# A nanobody against a Bacillaceae DUF3889 protein

The target, a DUF3889 domain-containing protein from Bacillaceae: MKLLRTVPFLLLIGIFYWTIGVQAQIPPYAKWGQVAMKETKERYPNADIIDYHHIGRDTGTSTSTEKFKLWLKEDTREFGLLITITFDKQTEEIIDITSGETTRQQYNRV

The starting nanobody (VHH): DVQLQASGGGSVQAGGSLRLSCVASQNISSFYTTGWYRQVPGSQRERVALIPRSNIKSAGSVEGRFTISRDNAKNSIYLQMNNLKPEDSAVYYCRALRFYSYWGQGTQVTVSS

This is the structural model for those sequences.
Amino acid sequence: MKLLRTVPFLLLIGIFYWTIGVQAQIPPYAKWGQVAMKETKERYPNADIIDYHHIGRDTGTSTSTEKFKLWLKEDTREFGLLITITFDKQTEEIIDITSGETTRQQYNRV
Amino acid sequence: DVQLQASGGGSVQAGGSLRLSCVASQNISSFYTTGWYRQVPGSQRERVALIPRSNIKSAGSVEGRFTISRDNAKNSIYLQMNNLKPEDSAVYYCRALRFYSYWGQGTQVTVSS
């Protein structure tokens, strides 16, 4: 049951790749979103991830970043989490992960 | 929680060698990347060498004079520094990345001419 409810995002990505007559590719940020989800569940094991969005990508000379926002519910507390993943453009190895909590208002602006 | 203990620094003459060690309190292969950075007072921390979670066990850096390696059985990474120069003098920090960057306390390397 829990596994089926945590897979809907991956199923939505998969649906885009089954469109008739179009060869679509998995969005380049999808694997980084999986990292963000996994690390968030490990850091906040008692929280439910209620919302998840990719909000941007910045490309540097040798590195790129992918930015995500998640909305978490932990008991009676709800908050946003902005996650930035930095990786090497050539090897795609992760160099850095940073995160910060947000209010509802901050979350909605990004 | 993750703790990193760096060691192996010291004073050497130019042309000498040192080997830095960093022991992690958790399985080293669970981190996305591990590595060494160095910092002189008044400067930003500089990346020296990284070793990703992939199968790369060692890599060269700094004009081929430094070699980073990983020993998963000992939860350790190493920095072999050869042909040291005075400009290599710095505090050397090991780093392990998961959700956060975890840093060792640093070990001083001093190279005299």
């Amino acid at each position: 049951m829990k596994l089926l409810r945590t897979v809907p995002f991956l199923l939505l990505i998969g649906i885009f790749y089954w469109t008739i007559g179009v060869q679509a590719q998995i969005p380049p940020y999808a694997k980084w979103g999986q990292v963000a989800m996994k690390e968030t569940k490990e850091r906040y094991p008692n929280a439910d991830i209620i919302d998840y969005h990719h909000i941007g990508r910045d490309t540097g000379t040798s590195t790129s970043t992918e930015k995500f926002k998640l909305w978490l519910k932990e008991d009676t507390r709800e908050f946003g989490l902005l996650i930035t993943i930095t990786f090497d453009k050539q090897t795609e190895e992760i160099i850095d992960i940073t995160s910060g909590e947000t209010t509802r208002q901050q979350y909605n602006r990004v | 929680d993750v703790q990193l203990q760096a060691s192996g620094g010291g004073s050497v003459q130019a042309g000498g060698s040192l080997r830095l060690s960093c022991v992690a309190s958790q399985n080293i292969s669970s981190f996305y990347t591990t590595g060494w950075y160095r910092q002189v007072p008044g400067s930003q921390r500089e990346r020296v060498a990284l070793i990703p979670r992939s199968n790369i066990k060692s890599a060269g850096s700094v004009e081929g004079r430094f070699t980073i390696s990983r020993d998963n059985a000992k939860n350790s990474i190493y920095l072999q520094m050869n042909n040291l120069k005075p400009e290599d003098s710095a505090v050397y920090y090991c780093r392990a990345l998961r959700f956060y960057s975890y840093w060792g306390q640093g070990t001083q390397v001093t190279v005299s001419s």

The site combined a target helix bearing E39 and R43, a strand running through I95, D96, I97 and S99, and the loop residues E93 and I94. From the binder's CDR1, Y32 lay against target E39, I94 and I97 and hydrogen-bonded to E39. Binder T33 and the CDR2 residue L50 met target I95, while binder P52 met E93. In CDR3, R95 formed a salt bridge with target D96 and a hydrogen bond to the I95 backbone, and L97 rested on the strand. Binder F99 reached both helix and strand, and Y100 engaged target R43.

Nothing here was measured: all structures and outcomes are computed predictions. Residues are numbered sequentially along each chain, without antibody-specific numbering.

## Y32->L + T33->M

The Y32->L + T33->M variant was predicted to bind more weakly than the starting design, and it could not be placed reliably on the target. Leucine lacks the ring and hydroxyl with which Y32 had engaged target E39, I94 and I97, while methionine is longer than the threonine beside target I95. Either change could have been responsible.

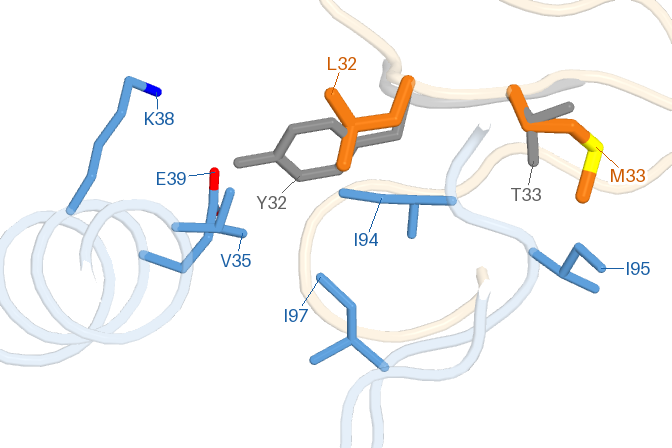
Y32->L + T33->M laid onto the earlier pose near target E39, I94, I95 and I97, with old side chains gray, new ones orange and target residues blue. The close-ups each come from a single predicted structure, whose polar contacts are dashed; the text counts only contacts that most of the models share.

## L50->V

In the L50->V variant, the modelled interaction was weakened. The leucine had rested against target I95, and the shorter valine gave no dependable pose. A loss of hydrophobic reach is one possible explanation.

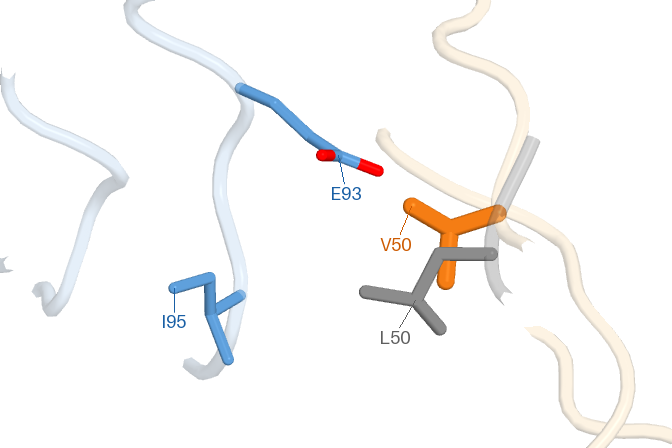
L50->V beside target E93 and I95.

## S101->G

With S101->G, the binder was predicted to hold the target about as tightly as before. This CDR3 serine had only grazed target D96, and glycine made no lasting contact. Binder R95 lost its hydrogen bond to the target I95 backbone, yet neither that bond nor the serine side chain appeared essential. Serine was kept.

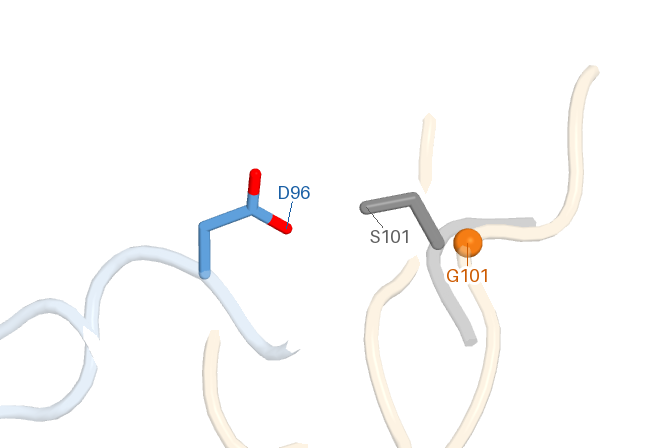
S101->G beside target D96.

## S101->K

S101->K was classed as reducing predicted affinity. Lysine might have paired with the nearby target D96, but no convincing complex emerged. Since glycine was tolerated, the added length or charge was a likelier problem than the loss of serine.

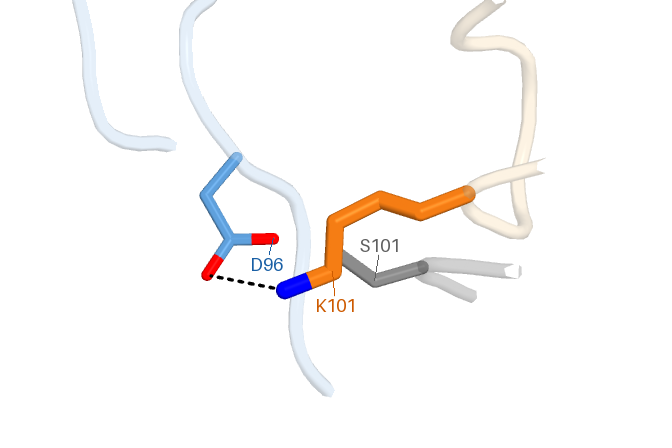
S101->K beside target D96.

## I56->P

Modelling suggested that I56->P enhanced recognition, and this variant became the working design. Neither residue at this CDR2 position made steady contact with the target, so contacts did not explain the gain. Proline restricts the backbone and may have steadied the loop.

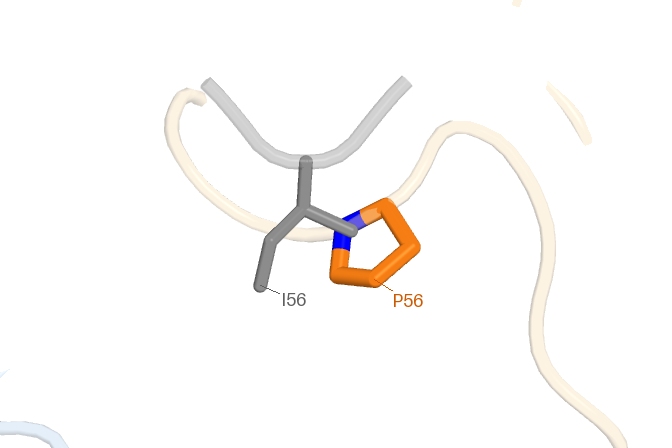
I56->P, with no target residue close enough to be drawn.

## F99->H

F99->H was a probable impairment, and a large one. The phenylalanine had lain against target E39, R43 and S99, whereas histidine left the binding mode unresolved. Although those neighbours are polar, their side chains include hydrocarbon portions, which may have made a poor setting for a polar ring.

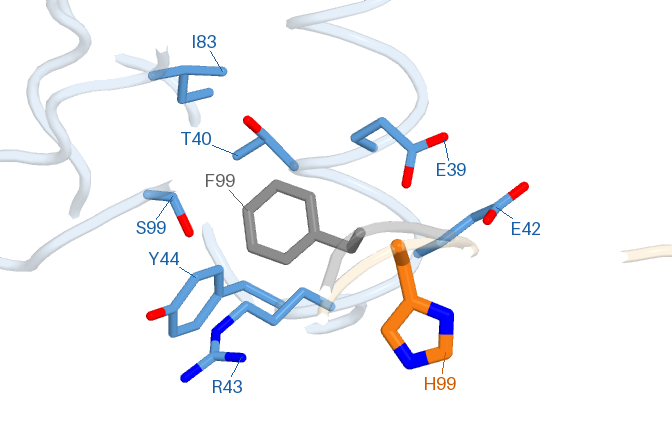
F99->H among target E39, R43, Y44, I83 and S99.

## F99->Y

The F99->Y variant was computed to bind far more weakly than the working design, again without a trustworthy pose. Tyrosine adds only a hydroxyl to phenylalanine, which suggested that the space between the target's helix and strand offered that group either no room or no partner.

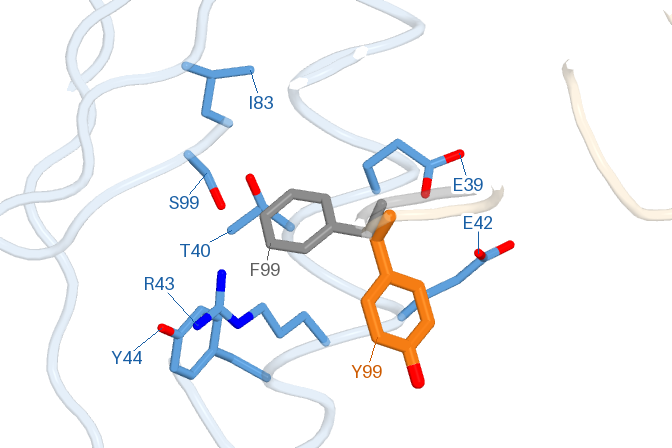
F99->Y among target E39, R43, Y44, I83 and S99.

## F99->L

In the F99->L variant, the predicted interaction was greatly strengthened, and the change was carried forward. Leucine kept the contacts with target E39, R43 and S99, reached I83, and formed a backbone hydrogen bond to S99. Binder Y100 exchanged its hydrogen bond to target R43 for one to Y44 and also settled against S99.

These gains came despite the loss of binder T33's contact with target I95 and binder R95's bond to the I95 backbone. A compact, nonpolar side chain apparently let CDR3 seat itself better than any of the rings had.

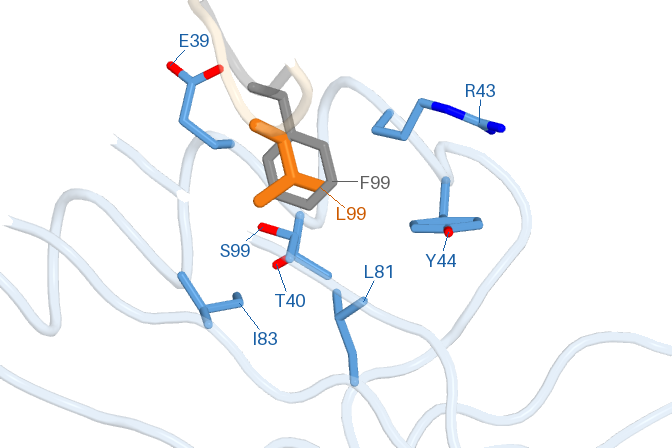
F99->L among target E39, R43, Y44, L81, I83 and S99.

## S101->L

With S101->L, the binder was expected to hold the target much less tightly. The serine had by now only brushed target I97. Leucine instead lay against target Y52, with the binder in a different pose. Together with the glycine and lysine results, this suggested that position 101 needed to stay small.

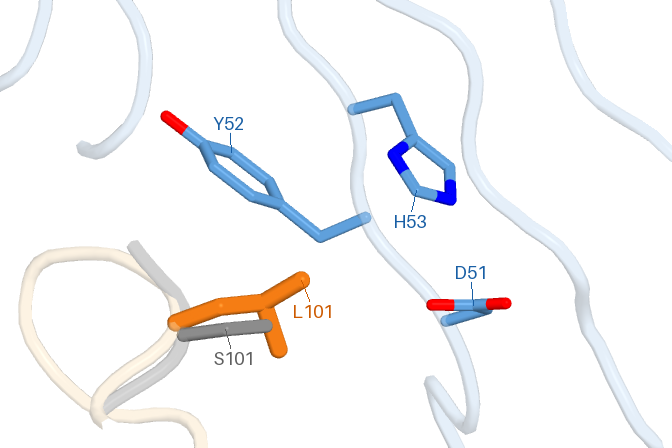
S101->L near target D51, Y52 and H53, with the old binder laid onto the new pose.

## S54->R

S54->R was classed as roughly neutral for predicted affinity. This CDR2 serine had hydrogen-bonded to target E93. Arginine leaned on E93 and made a backbone hydrogen bond to it, but formed no salt bridge. One modest interaction seemed to replace another, and serine stayed.

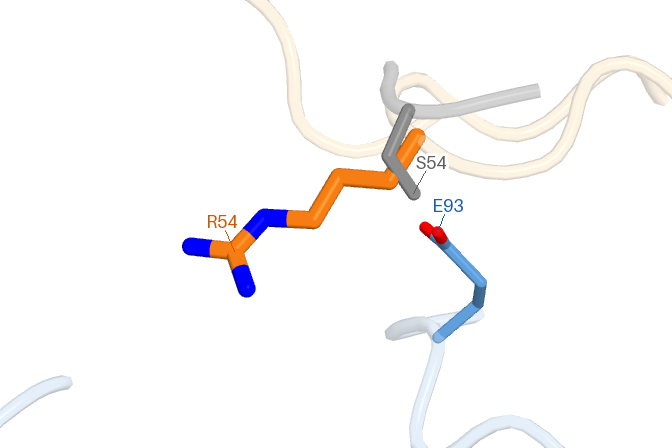
S54->R beside target E93.

## Y102->N

Modelling indicated that Y102->N severely hindered recognition. The CDR3 tyrosine had made only glancing contact with target R43, and asparagine made none that persisted. Binder R98 even gained a salt bridge with target E42, so the contacts did not account for the decline. The tyrosine may have supported the loop's shape.

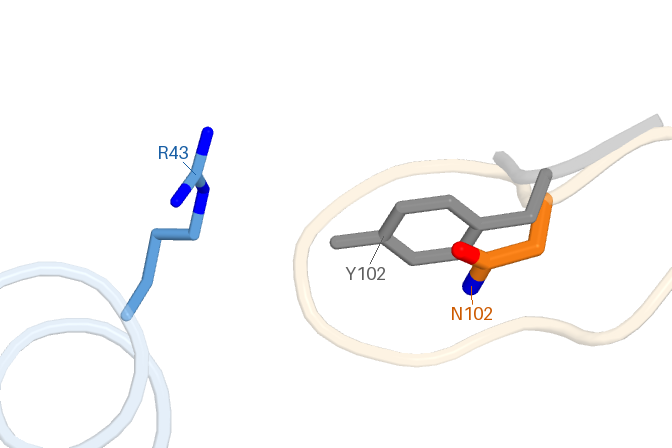
Y102->N near target R43.

## Y100->M + Y102->F

Y100->M + Y102->F amounted to a large predicted impairment. Y100 had covered target R43, Y44 and S99 and hydrogen-bonded to Y44, while methionine merely skimmed R43. F102 lost the faint contact with R43, although binder T33 regained target I95. Losing the ring and hydroxyl at position 100 was a plausible cause, but the two changes were not tested separately.

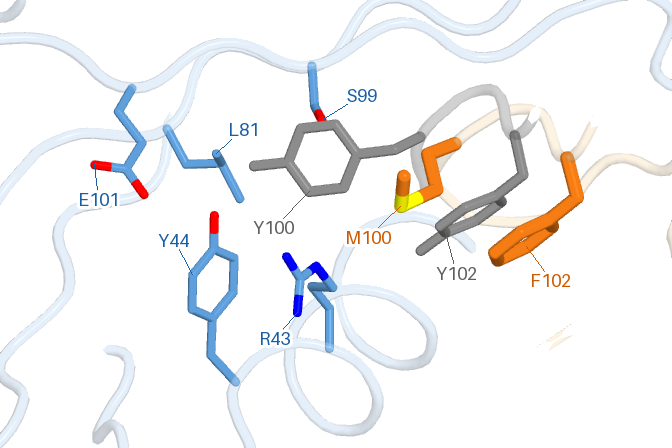
Y100->M + Y102->F near target R43, Y44, L81, S99 and E101.

## L97->F

The L97->F variant was predicted to bind far more weakly than the working design. The leucine had sat against target D96 and I97, and phenylalanine yielded no well-defined complex. A broad, rigid ring may have been too bulky to lie against the strand.

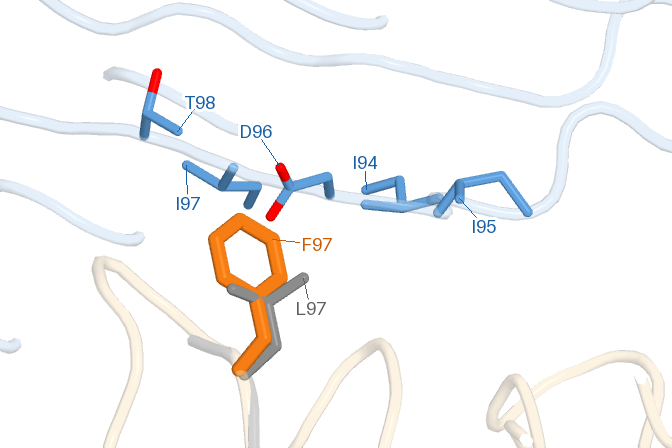
L97->F laid onto the earlier pose, beside target I94, I95, D96 and I97.

## L50->W + Y102->N

In the L50->W + Y102->N variant, the computed interaction was greatly weakened and the pose became uncertain. In the working design, L50 and Y102 made only marginal contact with target I95 and R43, respectively. Because Y102->N alone had already caused a large decline, the effect of tryptophan could not be judged.

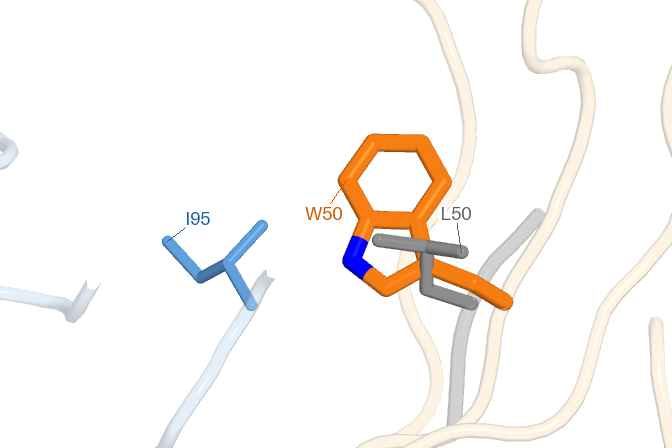
The L50->W change beside target I95.

## Y32->W + L97->I

With Y32->W + L97->I, the binder was predicted to grip the target more tightly, and both changes entered the working design. Tryptophan retained the tyrosine's contacts with target V35, E39, I94 and I97, including a hydrogen bond to E39. Isoleucine, like leucine, lay against target D96 and I97. Elsewhere, binder T33 gained a hydrogen bond to the target I94 backbone, and binder L99 gained a backbone hydrogen bond to E39.

An indole offers a wider nonpolar face while still donating a hydrogen bond, which may have suited this mixed patch. Isoleucine changed the branching without adding bulk. Neither could be credited alone.

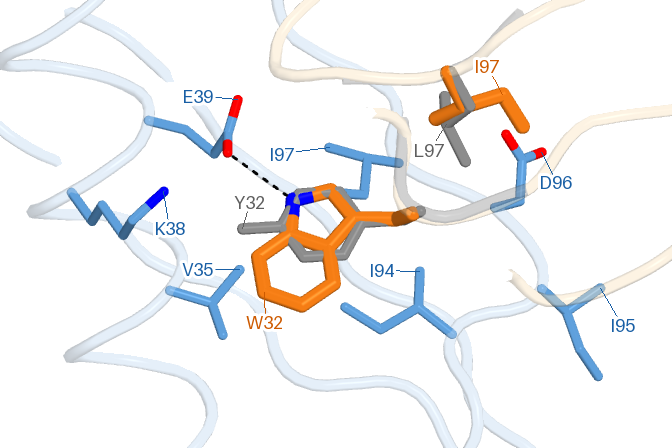
Y32->W + L97->I among target V35, E39, I94, D96 and I97.

## L99->I

L99->I was classed as sharply reducing predicted affinity. Isoleucine preserved the backbone hydrogen bonds to target E39 and S99 and most of the packing. However, it lost the contact leucine now made with target Y44, and binder Y100 no longer rested on S99. Branching closer to the backbone probably fitted the space less well, so hydrophobicity alone did not seem sufficient.

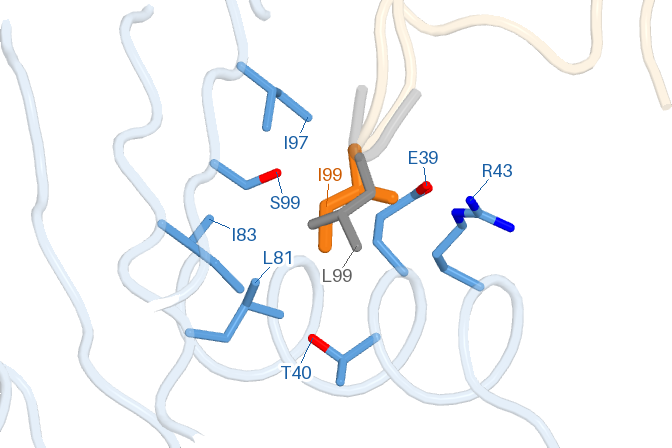
L99->I among target E39, R43, L81, I83 and S99.

## R98->Q + L99->M

Modelling suggested that R98->Q + L99->M strongly hindered recognition, and the binder adopted another pose. R98 had formed salt bridges with target E39 and E42, despite the like charge of nearby K38, and L99 had spanned helix and strand. Afterwards, Q98 just grazed target M37 and Y52, while M99 lay against A30 and Q34 with a backbone hydrogen bond to Y52. The lost charge, the altered shape at position 99, or both may have dislodged CDR3.

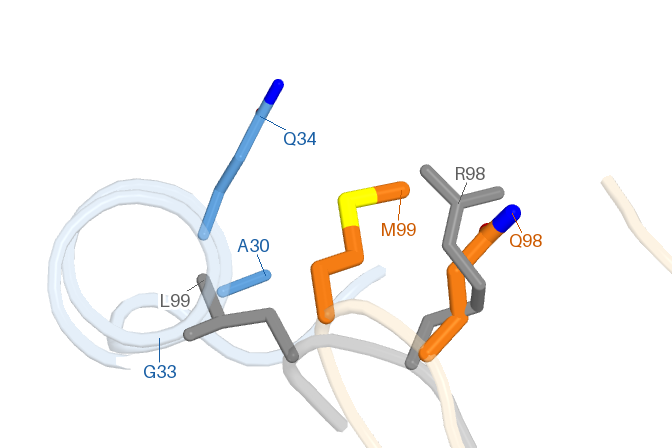
R98->Q + L99->M near target A30, G33 and Q34, with the old binder laid onto the new pose.

## S54->R

On the updated working design, S54->R was a probable wash and was not retained. The serine's hydrogen bond to target E93 disappeared, and arginine lay near the like-charged target K31. The small net effect suggested that this position contributed little.

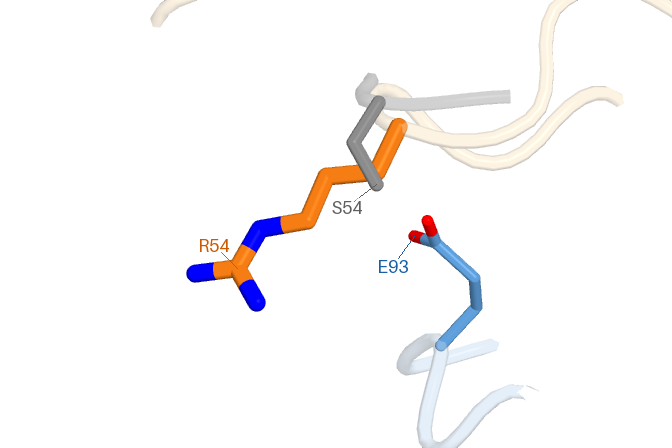
S54->R near target E93.

## What the target wants from a binder

The best design overall carried Y32->W + I56->P + L97->I + F99->L. It was predicted to bind far better than the start, with a confidently modelled interface.

Its sequence: DVQLQASGGGSVQAGGSLRLSCVASQNISSFWTTGWYRQVPGSQRERVALIPRSNPKSAGSVEGRFTISRDNAKNSIYLQMNNLKPEDSAVYYCRAIRLYSYWGQGTQVTVSS

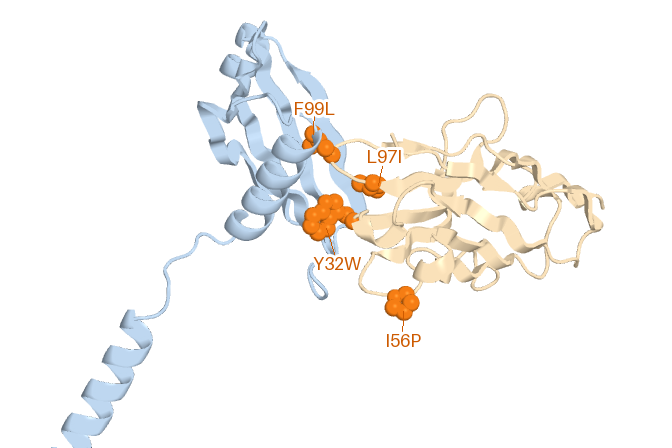
The final complex, with the target pale blue, the binder pale orange and side chains that differ from the start as orange spheres.

The predictions favored an interface centred on CDR3. Leucine was the clearest preference, at binder position 99, where it met target E39, R43, Y44, I83 and S99. Beside it, the best design had R98 pairing with the helix glutamates E39 and E42, and Y100 hydrogen-bonding to Y44, though these two were only ever replaced alongside other changes. Along the target strand, it had an aliphatic residue at binder position 97 and a salt bridge from R95 to D96.

Outside CDR3, the predictions favored an aromatic hydrogen-bond donor at binder position 32, facing target E39 and the hydrophobic V35, I94 and I97. They also favored P56, L50 and Y102, despite little or no direct contact, while position 54 accepted serine or arginine. They argued against rings or isoleucine at 99, phenylalanine at 97, valine at 50, asparagine at 102 and large side chains at 101.